User: A phenylalanine in a loop, flanked by a glutamate and an arginine, marks this site on the Microcin J25-processing protein McjB C-terminal domain-containing protein from Thioclava.

The target sequence: MRWRRPILHDARLLFEALVTVVRVRIDLWRHRHDALRKIVVSNAARFPEPKAADRGTLAEISWAVAAAARLVPQATCLTQATSGQLLLARRGIDSTVRLSLPMGGDEFRPHAWLMSDNIIVLGGTRAEFARHTLLKNMTAFSQGEARP

The starting minibinder: MSEKERRRLDKDSLEMLYLLLMDSVADGPSEAFLKFLARNIYRIGKELGMKNSEVIRNLKSAKAQEIFRKVVEEEEQ

Backbone model:
Amino acid sequence: MRWRRPILHDARLLFEALVTVVRVRIDLWRHRHDALRKIVVSNAARFPEPKAADRGTLAEISWAVAAAARLVPQATCLTQATSGQLLLARRGIDSTVRLSLPMGGDEFRPHAWLMSDNIIVLGGTRAEFARHTLLKNMTAFSQGEARP
Amino acid sequence: MSEKERRRLDKDSLEMLYLLLMDSVADGPSEAFLKFLARNIYRIGKELGMKNSEVIRNLKSAKAQEIFRKVVEEEEQ
């Protein structure tokens, strides 16, 4: 390691991620799914266009959410994916929470992924992703709509 | 896999199914797809020992509740 990152930046990001994971966990526990959806969309809507995702930002968000999730009971794959989407939306970066089923004869066990610019931010590896069939995509920015 | 771990996985799956059904009724997909989601909610709810009234209370949408009630009727005839 040739230089050190600012510790205050990492700590601030981890704290923001922790607050976000807790809020999402509570809202999911209370079955407030439409409120979560609205918060994600409203944060993205503050930006006229999505910003280009850079790999550094995606990696930081992925790390922060995963680290925060270790501190929050029942921070499931859906909790993590939704939290990451909210953090990216606050930064004007588009993302998709993807819900899917594993292919095969296994029990019905949906899984949640966070994706941005065709990069898997949270949820697992590309090899694991390839063994899943899509159920639903939930984006932060409007898809395919004409802009005024 | 232990009974405790299985119940945890079932709760995680149910949480995602609640989201899927609630979001899908807003988008207007086919009734067959909505019933597919609701049947899986029904099955997992029974495995968790949940009453149908508890599941209905967790579905915060009149449309989602209606679809679930149709599934209950079909499964419990």
């Amino acid at each position: 390691m040739r230089w050190r990152r600012p510790i205050l930046h990492d700590a601030r990001l981890l704290f923001e991620a922790l607050v976000t994971v807790v809020r999402v966990r509570i809202d999911l526990w209370r079955h407030r799914h439409d409120a979560l959806r609205k918060i994600v969309v409203s944060n993205a809507a503050r930006f006229p266009e999505p910003k280009a995702a850079d790999r550094g930002t995606l990696a930081e968000i992925s790390w922060a959410v995963a680290a925060a999730a270790r501190l929050v009971p029942q921070a499931t794959c859906l909790t993590q994916a939704t939290s990451g989407q909210l953090l990216l939306a606050r930064r004007g970066i588009d993302s998709t929470v993807r819900l899917s089923l594993p292919m095969g004869g296994d029990e019905f066990r949906p899984h949640a992924w966070l994706m941005s610019d065709n990069i898997i931010v949270l949820g697992g590896t590309r090899a694991e992703f390839a063994r899943h069939t899509l159920l639903k995509n939930m984006t932060a920015f409007s898809q395919g709509e004409a802009r005024p | 896999m232990s009974e405790k771990e299985r119940r945890r996985l079932d709760k995680d799956s149910l949480e995602m199914l609640y989201l899927l059904l609630m979001d899908s009724v807003a988008d207007g997909p086919s009734e067959a797809f909505l019933k597919f989601l609701a049947r899986n909610i029904y099955r997992i709810g029974k495995e968790l020992g949940m009453k149908n009234s508890e599941v209905i209370r967790n579905l915060k949408s009149a449309k989602a509740q209606e679809i679930f009630r149709k599934v209950v009727e079909e499964e419990e005839q």

How do they meet?

Model: All structures and outcomes here are computed predictions, not measurements. The binder's first helix runs along the target's E107, F108 and R109, past a nonpolar patch around L78 and L99, to K136. Its second helix also touches F108, and its third reaches target H31.

User: The start is my first incumbent, the design to beat. Would ordering it with L to H at position 19 give me a better binder?

Model: No, a worse one is predicted. Binder L19, in the first helix, rests against target H33, L78, L99 and M138. The variant has no reliable placement, but histidine is plausibly too polar for this largely greasy patch.

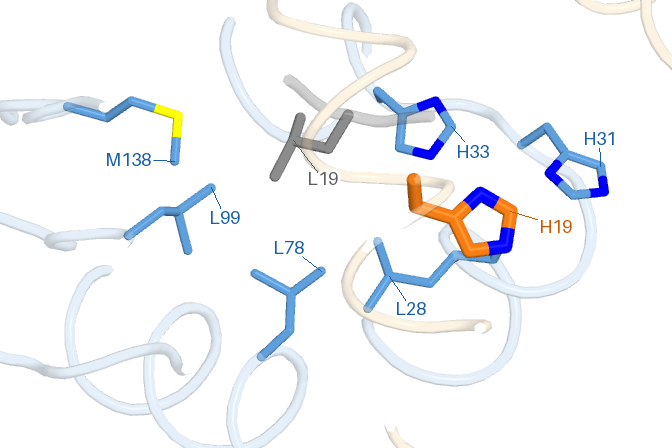
L to H at position 19, overlaid on the incumbent's pose, with the old side chain gray, the new one orange, and target residues including H33, L78, L99 and M138 blue. These views use one predicted model apiece and draw its polar contacts as dashes; a bond that most other predictions lack is treated as absent in the text.

User: Is M to R at position 16 neutral for binding?

Model: No, it's predicted to be detrimental. Binder M16 nestles among target C77, L78, P110 and H111. With arginine the pose is uncertain, probably because burying a charge there is costly.

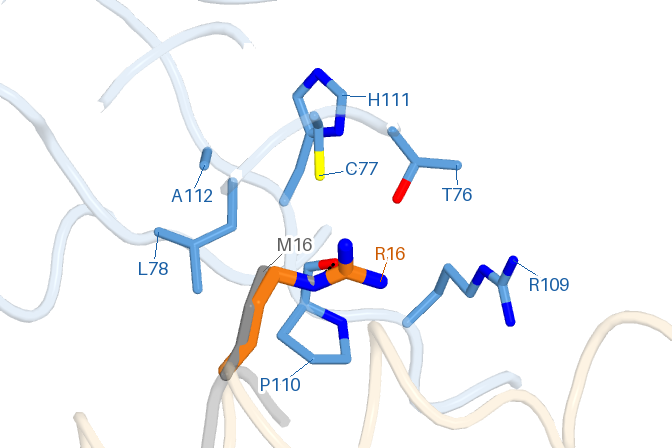
M to R at position 16, among target C77, L78, P110 and H111.

User: Would N to I at position 40 compromise the binder's hold?

Model: Yes, a weaker hold is expected. Binder N40, in the second helix, lies against target F108. The variant cannot be placed with confidence; perhaps isoleucine, branched close to the backbone, fits the ring poorly.

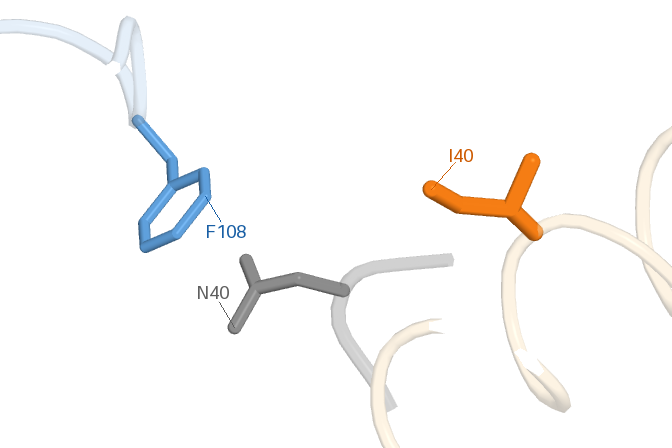
N to I at position 40, overlaid on the incumbent's pose beside target F108.

User: Against the incumbent, does R to K at position 6 with N to H at position 40 improve binding?

Model: No, predicted binding is on a par, so the incumbent stays. Binder K6 loses the salt bridge R6 makes to target E107 and remains near the like charge of R109. Binder H40 keeps the F108 contact, and binder L9 gains packing against R109. The effects may be small or may cancel.

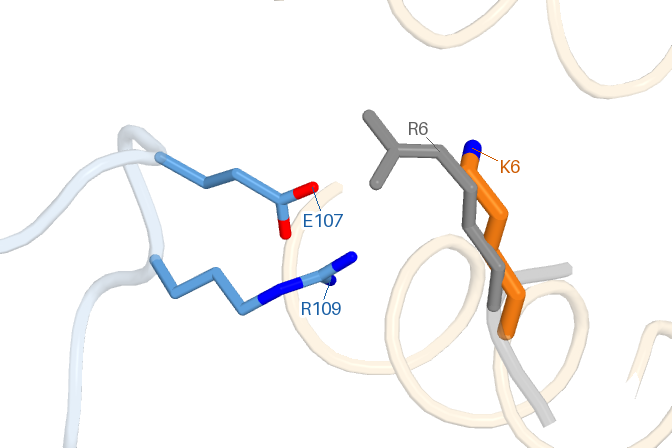
R to K at position 6, near target E107 and R109.

User: Would ordering K to Y at position 60 give me a better binder?

Model: No, a far worse one is predicted. Binder K60 sits in a loop against target H31. Tyrosine leaves no dependable pose, and its rigid ring may not fit where a flexible chain does.

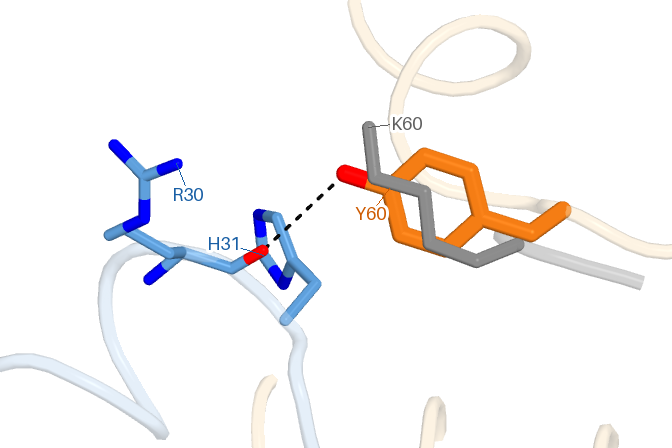
K to Y at position 60, beside target R30 and H31.

User: Is R to H at position 6 with L to N at position 17 neutral?

Model: No, it's computed to be strongly detrimental. The substitutions put binder R6's bridge to target E107 and binder L17's contact with target F108 at risk together. The new contacts are unclear, and this trial cannot divide the blame.

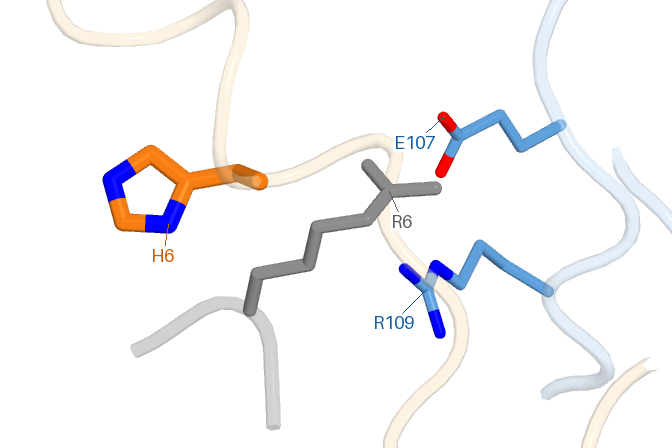
R to H at position 6, overlaid on the incumbent's pose near target E107 and R109.

User: Would K to M at position 60 compromise the hold?

Model: Unlikely; the modelled hold stays about the same, and the incumbent remains. Methionine still leans on target H31, suggesting that a flexible chain matters more here than charge. Elsewhere, binder M16 gains contact with target L99, while binder E47 comes near the like-charged target E107.

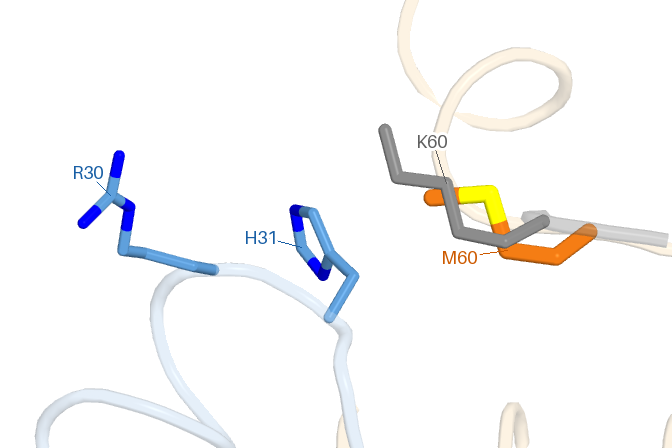
K to M at position 60, beside target R30 and H31.

User: Does L to Q at position 20 with N to S at position 58 improve on the incumbent?

Model: No, predicted binding declines. Binder L20 touches target L99, L135 and K136, while binder N58, in the third helix, hydrogen-bonds to target H31. The variant's placement is doubtful, and either added polarity at 20 or shorter reach at 58 could be responsible.

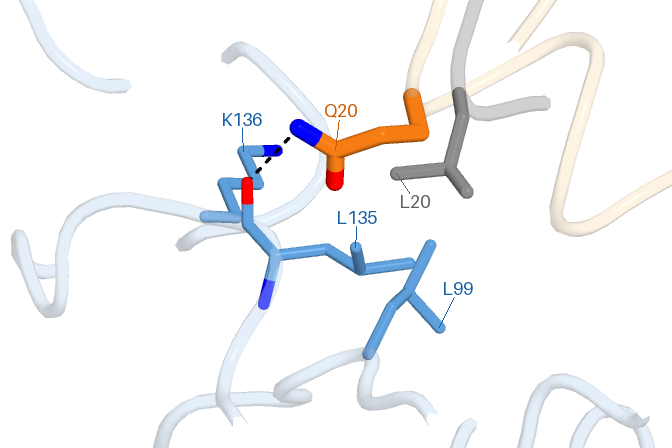
L to Q at position 20, with target L99, L135 and K136.

User: Would ordering R to F at position 43 give me a better binder?

Model: No, a worse one is expected. Binder R43, in the second helix, only grazes target F108, and the variant has no trustworthy pose. The contacts don't explain this result.

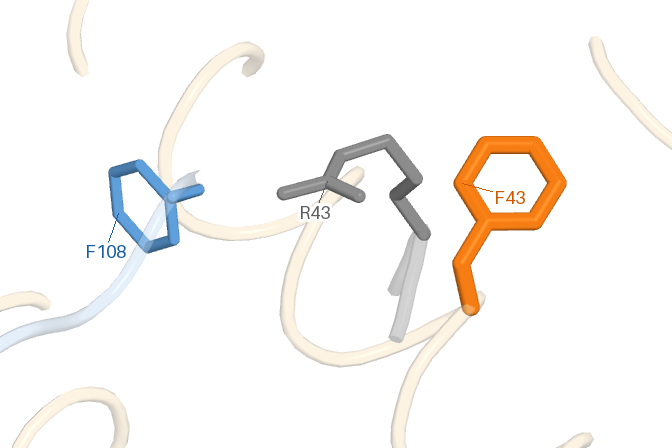
R to F at position 43, near target F108.

User: Is D to T at position 12 with D to E at position 27 neutral?

Model: No, it's predicted to be very detrimental. In the first helix, binder D12 rests on target T76 and binder D27 pairs with target K136. No clear pose emerges. Threonine may suit the helix poorly, or glutamate may misplace the charge, but neither is tested alone.

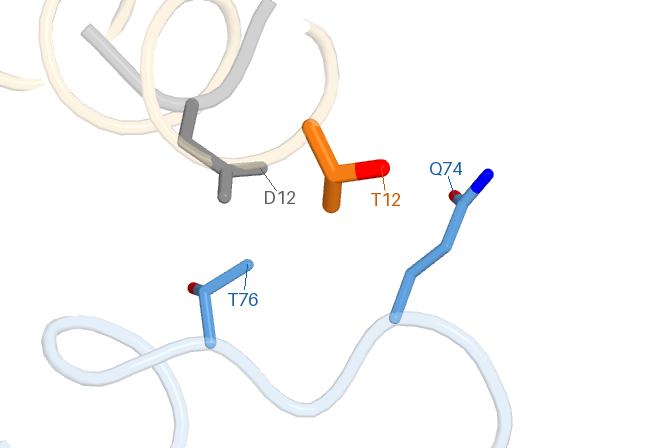
D to T at position 12, overlaid on the incumbent's pose beside target Q74 and T76.

User: Would D to Y at position 12 with E to N at position 15 compromise the hold?

Model: Unlikely; the predicted hold is about the same, so neither is kept. Binder Y12 retains target T76 and adds Q74. Binder E15's salt bridge to target R25 and packing against L28 give way to glancing contacts, while binder D23 gains target R37 and M138. Gains may offset losses.

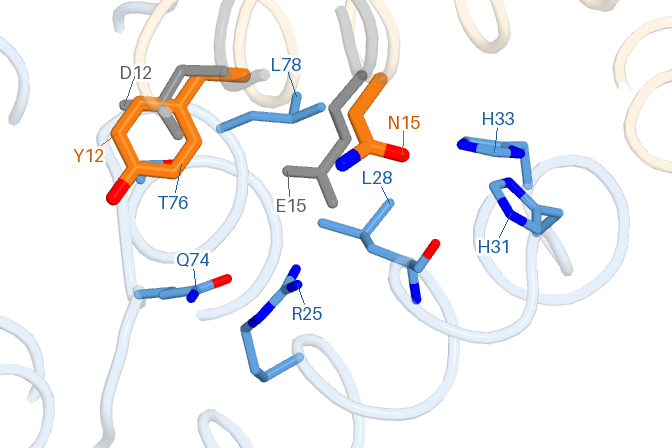
E to N at position 15 and D to Y at position 12, with target R25, L28, Q74 and T76.

User: Compared with the incumbent, does R to E at position 6 improve binding?

Model: No, computed binding declines sharply. The pose is unresolved, but reversing the charge probably turns attraction to target E107 into repulsion, which nearby R109 apparently doesn't make up for.

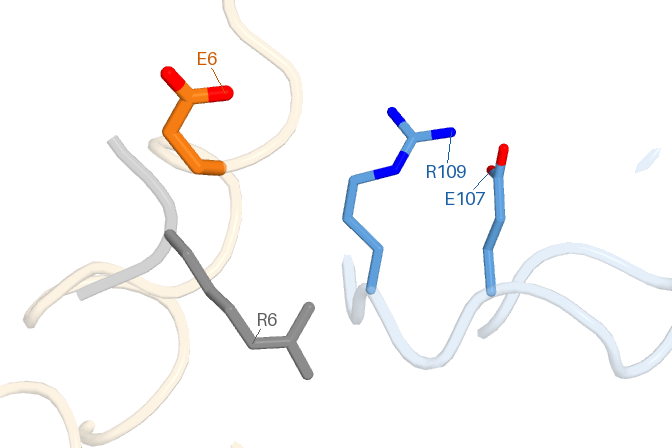
R to E at position 6, near target E107 and R109.

User: Would ordering D to K at position 12 give me a better binder?

Model: No, a much worse one is predicted. Aspartate lies against target T76, whereas the lysine variant finds no convincing placement. Its positive charge may be repelled by target R25.

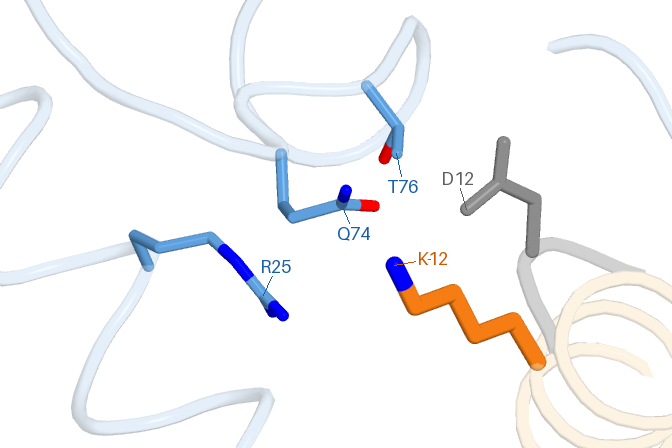
D to K at position 12, with target R25, Q74 and T76.

User: Is L to R at position 17 with R to K at position 43 neutral?

Model: No, it's expected to be highly detrimental. Both binder positions face target F108, and the variant's contacts are uncertain. Replacing leucine with a charge beside that ring is a plausible cause, though position 43 may contribute.

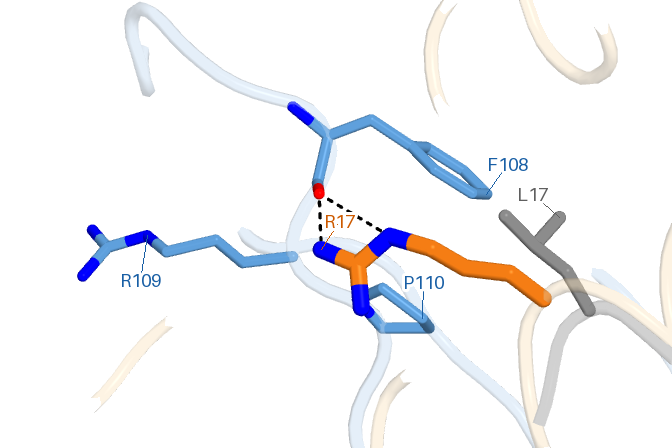
L to R at position 17, with target F108, R109 and P110.

User: Would D to L at position 12 compromise the hold?

Model: Unlikely; the predicted hold tightens greatly, and this becomes the incumbent. Binder L12 touches target T76 as aspartate does, and binder D23 gains a salt bridge to target R37 and packing against M138. Those gains also appear in the level trial containing Y12, so they may not be the explanation. Leucine probably covers T76 without the cost of shielding a charge from water, and it favors a helix.

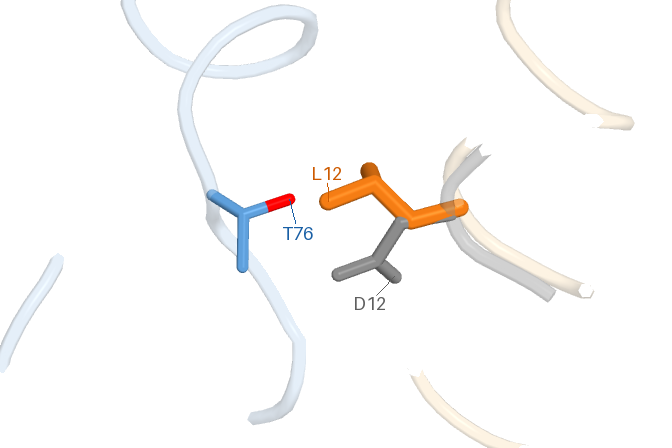
D to L at position 12, beside target T76.

User: Against this incumbent, which carries L12, does L to V at position 19 improve binding?

Model: Yes, predicted binding improves, and V19 is carried forward. Valine keeps target H33 and M138 but lets go of L78. Binder Y18 and M22 lose contact with H33, and D23 loses its bridge to R37. These losses don't explain the gain; perhaps a smaller, still nonpolar side chain seats more easily.

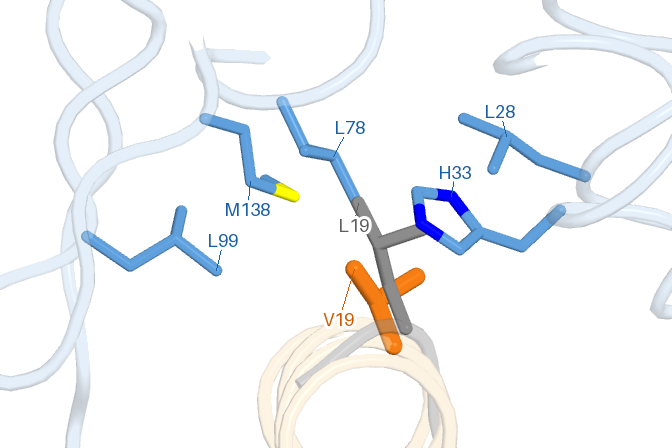
L to V at position 19, with target H33, L78, L99 and M138.

User: Would ordering L to E at position 20 give me a better binder than I have now?

Model: No, a far worse one is predicted. Leucine meets target L99, L135 and K136, while glutamate leaves the pose in doubt. A charge beside those leucines probably costs more than pairing with K136 could repay.

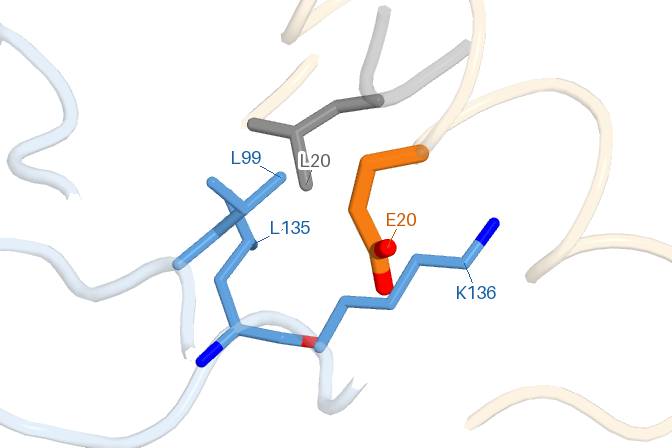
L to E at position 20, with target L99, L135 and K136.

User: Is L to A at position 20 with P to D at position 29 neutral?

Model: No, it's predicted to be beneficial, and both substitutions join the incumbent. Binder A20 only brushes target L99 and K136. In a binder loop, D29 forms a salt bridge to K136 where proline has no steady contact. Binder S13, E15 and M16 also gain packing against target P110, L78 and L99, respectively. The new bridge, closer seating or both may help; this trial doesn't separate them.

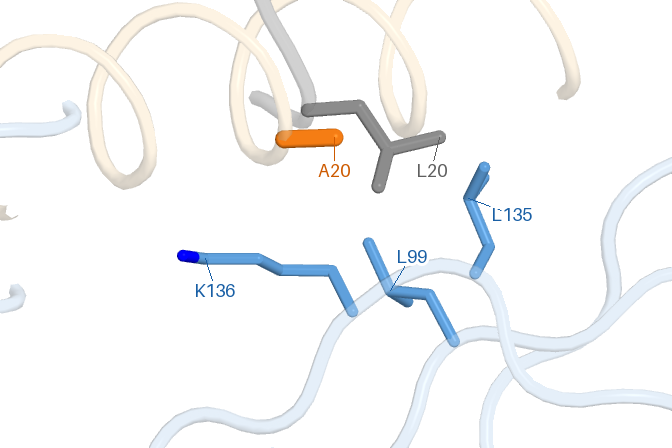
L to A at position 20, with target L99, L135 and K136.

User: Which design ranks best overall?

Model: The one carrying L12, V19, A20 and D29. It has a confidently modelled interface and is predicted to bind far better than the start.

Its sequence: MSEKERRRLDKLSLEMLYVALMDSVADGDSEAFLKFLARNIYRIGKELGMKNSEVIRNLKSAKAQEIFRKVVEEEEQ

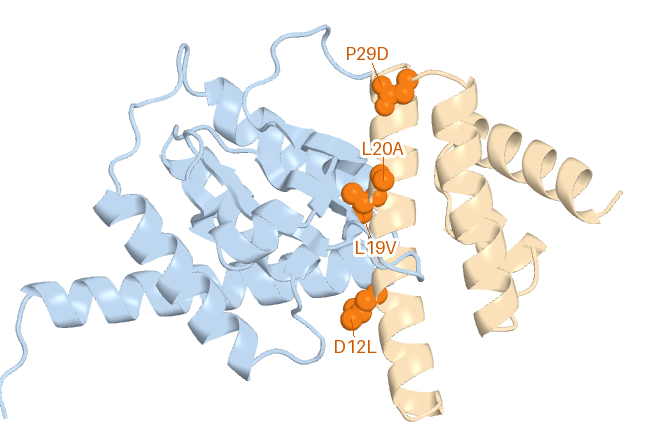
The whole final complex, with the target pale blue, the binder pale orange and side chains that differ from the start as orange spheres.

User: What does this target want from a binder?

Model: The predictions favor a helix with a nonpolar middle: leucine at 12 against target T76, methionine at 16 among C77, L78 and P110, leucine at 17 on F108, and valine at 19 against H33 and M138. Alanine serves at 20, at least alongside D29.

Around that core, they favor complementary charges. Binder R6 pairs with target E107, D10 with R109 and E15 with R25, while binder D23, D27 and D29 gather around target K136. At the edges, they favor asparagine or possibly histidine at 40, keeping arginine at 43, and a flexible lysine or methionine at 60.

They disfavor charge at 12, 16 or 20, histidine at 19, glutamate at 6, isoleucine at 40, phenylalanine at 43 and tyrosine at 60. Polar side chains at 17 also look unfavorable, though that rests only on paired substitutions.